Target, sulfurtransferase complex subunit TusC from Gammaproteobacteria (residues unprefixed): MTYSICIISTKSPYRGYSAKEALDTVMTSSSYNISTNLLLMGDGVYQIVAAQSPEQLSRKNLAALFKSLPLYGIEKVYVDETSLTERNLNAEQLLPNHEILTTAQLQTLLNKHNRILSF

Starting antibody Fv (heavy chain H:, light chain L:, each numbered sequentially): VH: QVQLVQSGAEVKKPGSSVKVSCKASGYTIESLNFNWVRQAPGQGLEYLGIIILYLRLENYNEKFKGRVTITADKSTSTAYMELSSLRSEDTAVYYCARTEPPFQPGGPIDFVWGQGTMVTVSS VL: DVVMTQSPLSLPVTLGQPASISCRSSQSLLKSNGVTQLYWFQQRPGQSPRRLIYQVSNRFSGVPDRFSGSGSGTDFTLKISRVEAEDVGVYYCMQIYQLPYTFGQGTKLEIK

A model of the two together, with the target as the first chain:
């Protein structure tokens, strides 16, 4: 059985450091060859929205971190469908390499992990 | 140039516990990740487990079924391995090995080994 | 757990001759980022293990170029092109593909 960790990131990228801390944790865990998945929920779904304004350009380091995840063996980021719908967001607005999960799929994902860390 | 210095040899009775320390010295990197490995006389290397302080994660080889506990103290750069309910087959040299994450994604995990600590379990 | 199996377990070799050590894993060690997480260590008599090869075929700094590694998937080989007296010891393959990490049984290299 492969030991695995799911990182849930729930905070907006526009306030505080929680979004970056979650990404750093994902990259650190993956660097030790621990099976790691990232799930965006709540306001965390804004982290993967493509930049569209000058203010969002100050967040370019976060987008670069998301783009680097495949180098760590993380090929996609999971995104809560309900959180997107509640915020009037759709798949076409998101950075590439994501998978949108229904509530049932989200529960299945979480049940596969030995440890869940929430940010 | 990290050096690992382990605590000295121990002689223990069956049923007791042993706690081995592993102190990192020299110029240390901020990440603290310690592996523990043992080697019974004339036998191969056996992995015991790992602590990754940044993640607050410990992972253990299931063979030891809760007898092994790995901890670390960031302020002293020291890791500890405690093995309880000792048996004669636990007689071994116990090594710590510090690992460092790769500088670049996909690069090597570096390994620095301690000198080993002999633990002898006998009546 | 990933089981690592080495052969031979004992390898007597004449000085100056090549040596070859096989390691097989119970599953692929290839990560999705294209890196295969198989390492080799050397343990000289009375010493701690020392790093030799990372990620199948790459020598750590200070390792002589007579040591080479090859393989893919589940089958790996460590070769010493010309054995020297200082090469006596036990050689271990180790997977760091997943926790817990595991070692092969070791191959004892001796000069005959």
């Amino acid at each position: 059985m492969t030991y695995s960790i799911c990182i849930i990131s729930t905070k907006s990228p526009y306030r505080g450091y929680s979004a970056k801390e979650a990404l750093d944790t994902v990259m650190t865990s993956s660097s030790y060859n621990i099976s790691t998945n990232l799930l965006l929920m709540g306001d965390g779904v804004y982290q993967i929205v493509a930049a569209q304004s000058p203010e969002q350009l100050s967040r370019k380091n976060l987008a670069a971190l998301f783009k680097s995840l495949p180098l760590y063996g993380i090929e996609k980021v999971y995104v809560d469908e309900t959180s997107l719908t509640e915020r009037n967001l759709n798949a076409e607005q998101l950075l590439p390499n994501h998978e949108i999960l229904t509530t049932a799929q989200l529960q299945t994902l979480l049940n596969k992990h030995n440890r869940i860390l929430s940010f | 140039q990290v050096q690992l210095v382990q605590s000295g040899a121990e002689v223990k009775k069956p049923g007791s516990s042993v706690k081995v320390s592993c102190k990192a010295s020299g110029y240390t990197i901020e990440s603290l990740n310690f592996n523990w490995v043992r080697q019974a006389p004339g036998q191969g290397l056996e992995y015991l487990g790992i602590i990754i302080l940044y993640l607050r994660l410990e992972n253990y080889n299931e063979k030891f079924k809760g007898r092994v506990t790995i901890t670390a103290d960031k302020s002293t750069s020291t890791a500890y391995m405690e093995l309880s309910s000792l048996r004669s087959e636990d007689t071994a040299v116990y090594y710590c090995a510090r690992t460092e994450p790769p500088f670049q994604p996909g690069g090597p995990i570096d390994f620095v080994w301690g000198q080993g600590t002999m633990v002898t379990v006998s009546s | 757990d990933v089981v690592m199996t080495q052969s031979p377990l004992s390898l007597p070799v004449t000085l100056g001759q090549p040596a070859s050590i096989s390691c097989r894993s119970s599953q692929s060690l290839l990560k999705s980022n294209g890196v295969t997480q198989l390492y080799w260590f050397q343990q000289r008599p009375g010493q701690s293990p020392r790093r030799l090869i990372y990620q199948v075929s790459n020598r750590f700094s200070g390792v002589p170029d007579r040591f080479s590694g090859s393989g893919s998937g589940t089958d790996f080989t460590l070769k010493i092109s010309r054995v020297e007296a200082e090469d006596v010891g036990v050689y271990y393959c180790m997977q760091i593909y997943q926790l817990p990490y595991t070692f092969g049984q070791g191959t004892k290299l001796e000069i005959k």

All structures were computed rather than measured, and every effect on binding is a prediction drawn from them.

## Design 1

L:I96Y/L:Y97T was predicted to hurt binding severely, so the starting design remained the reference. In CDR-L3, L:Tyr96 kept the isoleucine's backbone hydrogen bond to target Asn33, which L:Thr97, like the tyrosine before it, only grazed. L:Lys31 stopped packing against Asn33, while H:Leu55 gained contact with Thr25 and H:Asn59 with Tyr3. These modest shifts did not explain so large a decline.

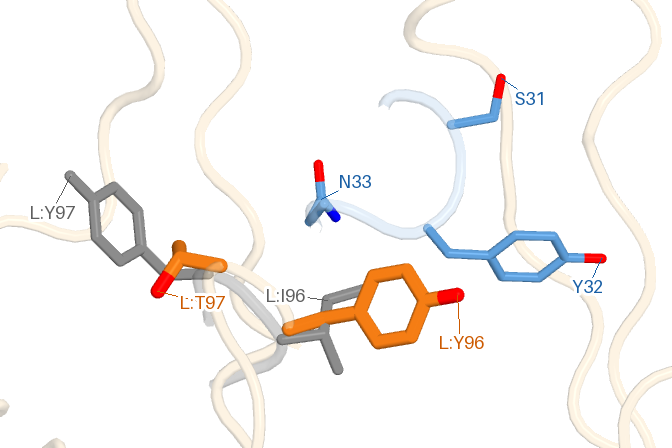
L:I96Y/L:Y97T, with old side chains in gray, new ones in orange and target Ser31, Tyr32 and Asn33 in blue. Throughout, dashed lines are the polar contacts of just the one model drawn; some don't hold up in repeat predictions, and the text doesn't count them.

## Design 2

In the H:Y54L/L:Y97F variant, the modeled hold on the target was weaker than the reference's. H:Tyr54 in CDR-H2 had lain across the helical residues Thr25 and Thr28, whereas leucine reached only Thr28. Position L:97 stayed peripheral to Asn33. Reduced coverage of the helix was the likelier cause, although neither edit was isolated.

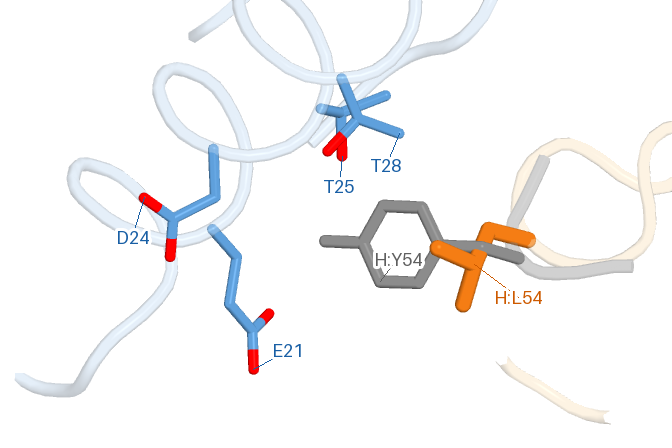
H:Y54L beside target Glu21, Asp24, Thr25 and Thr28.

## Design 3

Relative to the reference, H:L55Q/L:N33S/L:Q37N sharply lowered predicted affinity. H:Leu55 had rested on Ser29, L:Asn33 had hydrogen-bonded to the Leu71 backbone, and L:Gln37 had both bonded to and packed against target Asn33. The shorter CDR-L1 side chains may have fallen short of their partners, but the variant could not be placed reliably enough to tell.

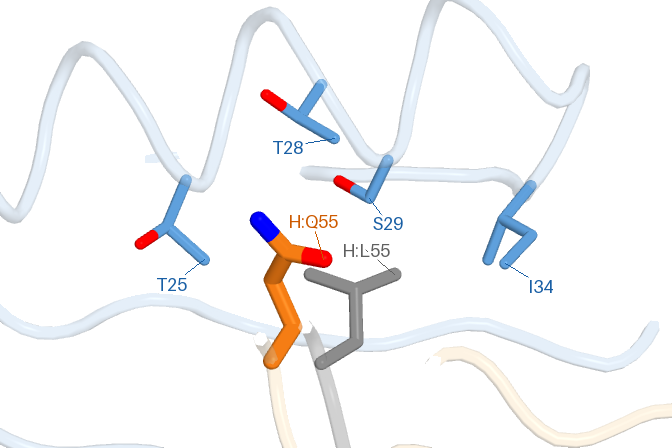
H:L55Q with target Thr25, Thr28, Ser29 and Ile34.

## Design 4

Checked computationally, H:R56Y/L:Q37Y/L:I96H looked like a major downgrade. In the reference, H:Arg56 made a backbone hydrogen bond to Arg115, while L:Gln37 and the L:Ile96 backbone converged on target Asn33. No dependable binding geometry emerged for the variant. Aromatic rings could have crowded that asparagine, though this remained conjecture.

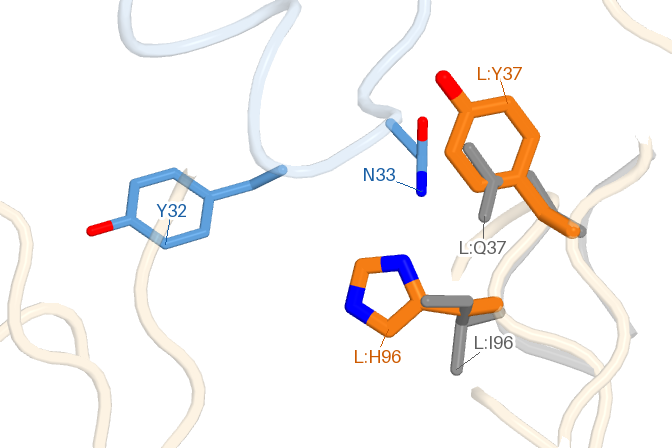
L:Q37Y/L:I96H near target Tyr32 and Asn33, with the variant laid onto the earlier design's pose.

## Design 5

With H:S31M/L:S32G/L:I96Y, the antibody was expected to bind less tightly than the reference. L:Ser32 had hydrogen-bonded to the Gly73 backbone and packed against Glu75; glycine, lacking a side chain, merely skimmed this loop. L:Tyr96 kept the backbone bond to Asn33. H:Met31 gained a backbone bond to Tyr32, H:Ile52 met Ile34 and L:Leu99 met Tyr3, but the lost loop contacts may have outweighed these additions.

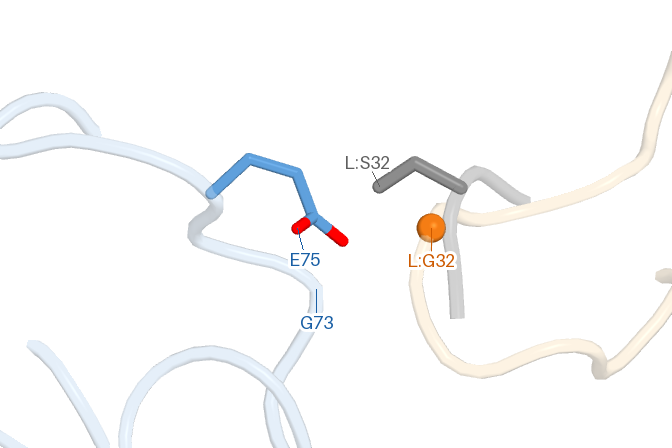
L:S32G opposite target Gly73 and Glu75.

## Design 6

H:S31F/H:P101S seemed, in the predictions, to hurt binding. H:Phe31 turned a glancing contact with Tyr32 into a backbone hydrogen bond, and H:Ser101 packed against Tyr32 as proline had. H:Ile52 gained Ile34, but H:Tyr54 lost Thr25. Removing proline may also have loosened CDR-H3.

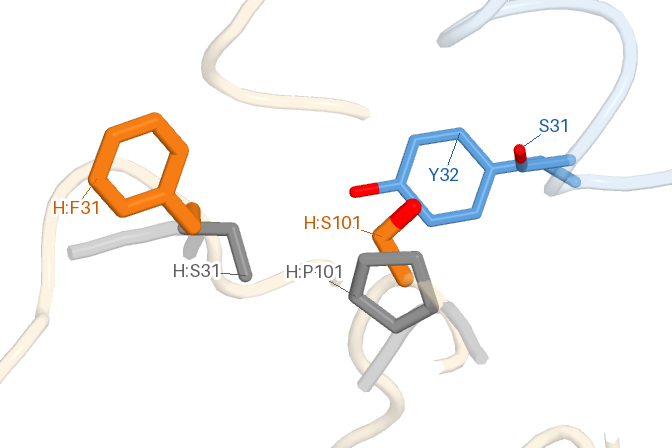
H:S31F/H:P101S around target Ser31 and Tyr32.

## Design 7

In the H:G106L/H:I109L variant, the computed hold on the target was stronger, and it became the reference. Both CDR-H3 positions kept their roles, with H:Leu106 just brushing Leu71 and H:Leu109 lying against Tyr32. The only new interaction brought H:Arg56 near the like-charged Arg115, so the contacts did not explain the gain. Replacing a flexible glycine may have steadied the loop.

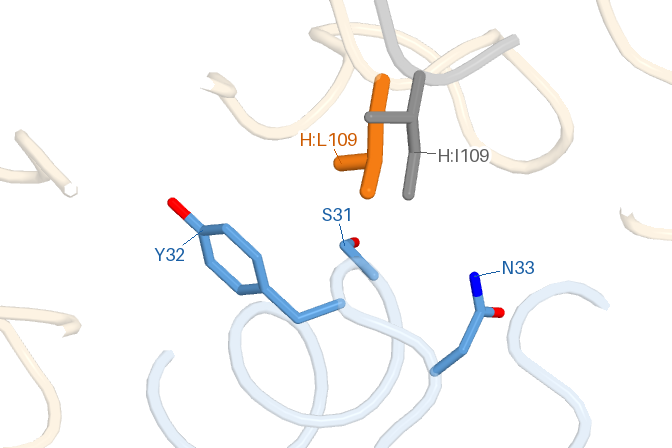
H:I109L next to target Ser31, Tyr32 and Asn33.

## Design 8

With design 7 as the baseline, H:I52Y/H:L55S greatly lowered predicted affinity. H:Ile52 had packed against Tyr32, and H:Leu55 had covered Ser29 while making a backbone hydrogen bond to Arg115. The variant yielded no trustworthy complex. Extra bulk beside Tyr32 and lost nonpolar surface over the helix were both plausible causes.

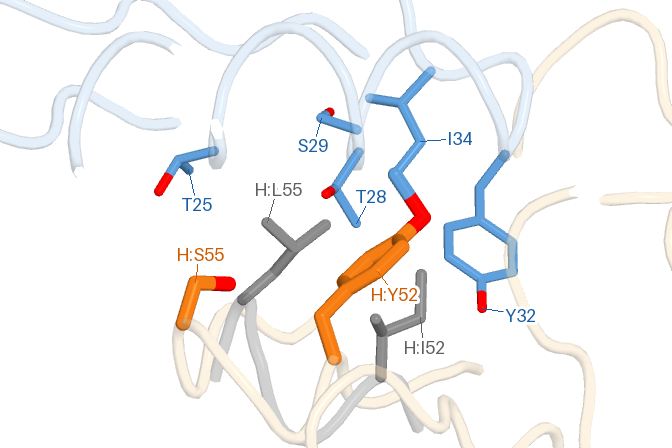
H:I52Y/H:L55S with target Thr25, Thr28, Ser29, Tyr32 and Ile34.

## Design 9

When modeled, H:S31W/H:N59M/L:N33L looked like a downgrade from the reference. Previously marginal positions became engaged: H:Trp31 made a backbone bond to Tyr32 and H:Met59 packed against Tyr3. H:Ile52 also gained Ile34, and H:Leu57 gained Arg115. However, L:Leu33, lacking an amide, lost the hydrogen bond and packing with Leu71 and retained only Gly73. The bonds from H:Asn33 to Tyr32 and H:Leu55 to Arg115 also disappeared, suggesting that added packing could not replace these polar contacts.

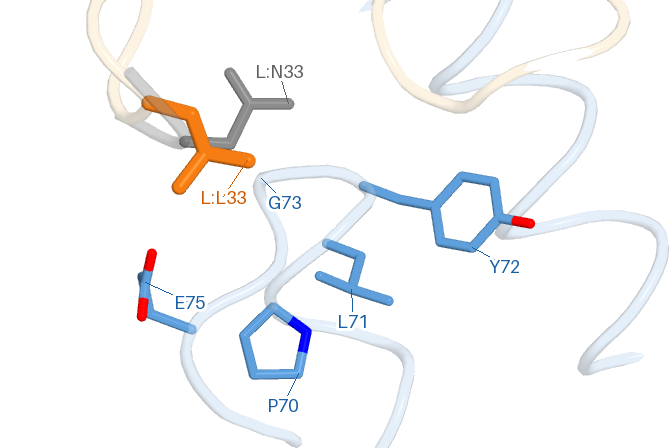
L:N33L against target Pro70, Leu71, Tyr72, Gly73 and Glu75.

## Design 10

With H:T99S/L:Y97S, the antibody was expected to bind more tightly, and both edits entered the reference. Like their predecessors, H:Ser99 scarcely reached Tyr32 and L:Ser97 scarcely reached Asn33. H:Leu55 extended its packing to Thr28, while L:Lys31 lost its packing against Asn33. Smaller side chains may have let the loops settle, but the contacts offered no direct explanation.

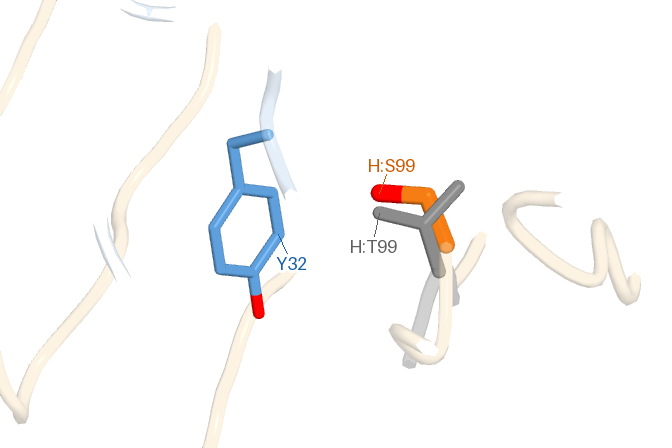
H:T99S near target Tyr32.

## Design 11

H:L55Y/H:L109T was predicted to harm binding greatly. In the reference, H:Leu55 lay over Thr28 and Ser29, and H:Leu109 flanked Tyr32. The variant's position on the target was uncertain. Tyrosine may have been too large against the helix, or threonine too small and polar beside the aromatic ring.

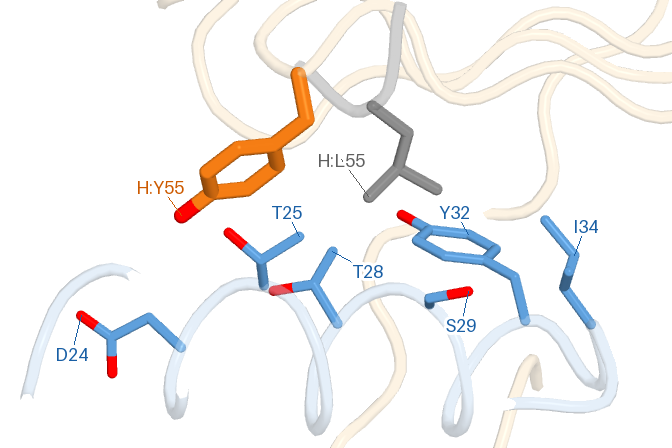
H:L55Y with target Asp24, Thr25, Thr28, Ser29, Tyr32 and Ile34.

## Design 12

In the H:S31K/H:N33G/H:R56L variant, the predicted hold was stronger, making it the new reference. In CDR-H1, where serine had only grazed Tyr32, H:Lys31 formed a salt bridge with Asp24, packed against Thr28 and made a backbone bond to Tyr32. H:Gly33 exchanged the asparagine's side-chain contacts with Tyr32 for a backbone bond, and H:Ser99 gained one too. H:Tyr54 added a hydrogen bond and packing with Asp24, although L:Gln98 stopped packing against Thr2.

H:Leu56 kept the backbone bond to Arg115 without placing a positive charge beside it. Better charge matching and more room for Tyr32 could both have contributed.

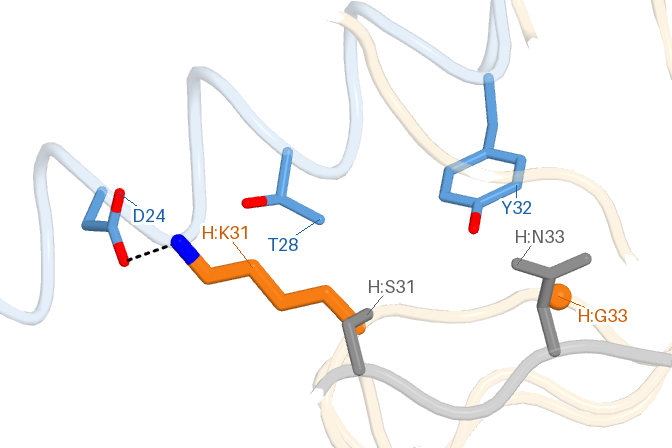
H:S31K/H:N33G with target Asp24, Thr28 and Tyr32.

## Design 13

Against design 12, H:G33A/L:Y101H lowered computed affinity. H:Ala33 kept the backbone bond and added packing against Tyr32, but H:Ile50 lost its own contact there. L:Tyr101 had hydrogen-bonded to the Tyr32 backbone, whereas histidine, perhaps too short, made no lasting contact. L:Asn33 also lost its bond to Leu71. New contacts from H:Leu57 to Ile34 and L:Lys31 to the target Asn33 backbone apparently did not compensate.

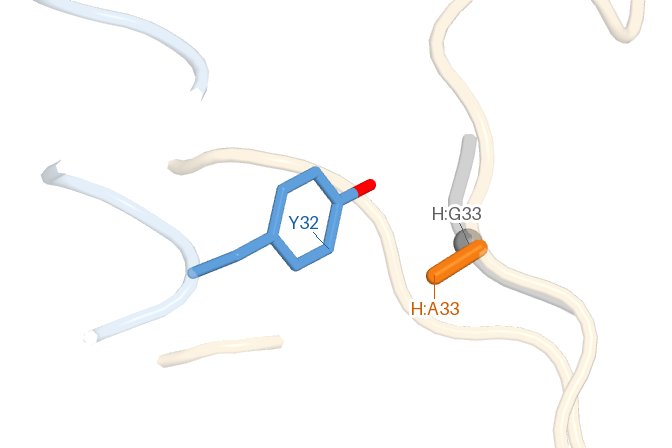
H:G33A beside target Tyr32.

## Design 14

Assessed computationally, H:S99F/H:P105W looked like a step down from the reference. H:Phe99 retained the backbone bond to Tyr32 and added packing. H:Pro105 had rested on Leu71 and Tyr72, while tryptophan kept Tyr72 but traded Leu71 for Thr28. That trade, or the added bulk in CDR-H3, may have worsened the fit.

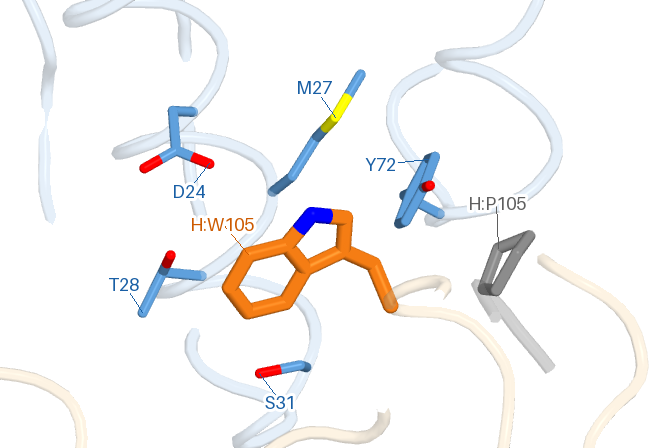
H:P105W near target Asp24, Met27, Thr28, Ser31 and Tyr72, with the old binder laid onto the new pose.

## Design 15

With H:G33S/H:L109I, the antibody was expected to bind less tightly, and the reference stood. H:Ser33 kept the backbone bond to Tyr32 and added a side-chain bond and packing, while H:Ile109 still lay against that residue. However, H:Ile50 lost Tyr32, and Asp24 lost both its salt bridge with H:Lys31 and its hydrogen bond with H:Tyr54. Even a small side chain at H:33 may have displaced its neighbors, though the return to isoleucine could also have contributed.

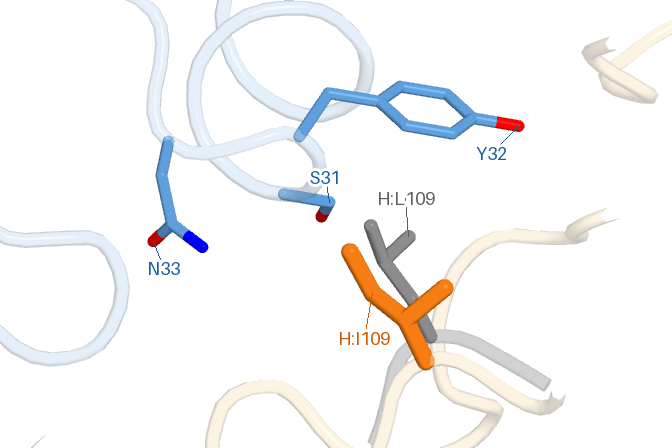
H:L109I next to target Ser31, Tyr32 and Asn33.

## Final design and target preferences

Design 12 ranked best, with predicted binding far better than the start's. It carried H:S31K/H:N33G/H:R56L/H:T99S/H:G106L/H:I109L/L:Y97S, and its interface was modeled with confidence.

Final sequence: VH: QVQLVQSGAEVKKPGSSVKVSCKASGYTIEKLGFNWVRQAPGQGLEYLGIIILYLLLENYNEKFKGRVTITADKSTSTAYMELSSLRSEDTAVYYCARSEPPFQPLGPLDFVWGQGTMVTVSS VL: DVVMTQSPLSLPVTLGQPASISCRSSQSLLKSNGVTQLYWFQQRPGQSPRRLIYQVSNRFSGVPDRFSGSGSGTDFTLKISRVEAEDVGVYYCMQISQLPYTFGQGTKLEIK

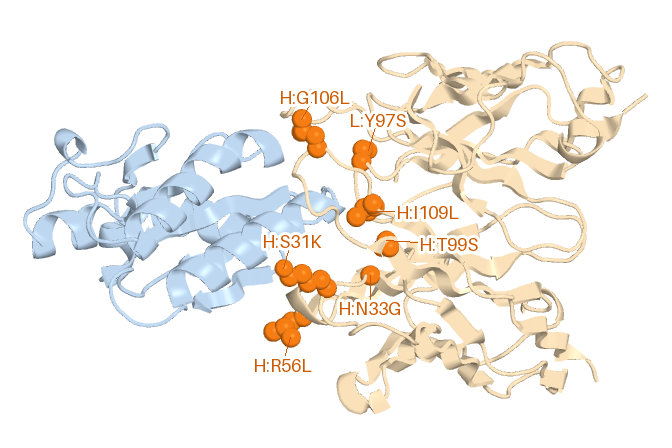
The final complex, with the target in pale blue, the binder in pale orange and side chains differing from the start as orange spheres.

Because edits always came in groups, preferences at single positions remained inferences. The predictions favored enclosing target Tyr32 with nonpolar side chains (H:Ile50, H:Ile52, H:Pro101 and H:Leu109), while the small H:Gly33 and H:Ser99 supplied backbone bonds. Along the helix, they favored H:Lys31 and H:Tyr54 facing the acidic Asp24, and H:Leu55 over Thr28 and Ser29. Uncharged H:Leu56 suited the neighborhood of Arg115, H:Leu57 covered Tyr3 and Ile5, and compact H:Pro105 fitted Leu71 and Tyr72. In the light chain, they favored polar side chains able to reach their partners: L:Ser32, L:Asn33 and L:Tyr101 for the target backbone, and L:Gln37 for target Asn33.

The predictions disfavored designs that replaced those polar residues or H:Leu55, put an aromatic ring at L:96, or enlarged H:Gly33. Added packing was generally a poor exchange for an existing hydrogen bond or salt bridge.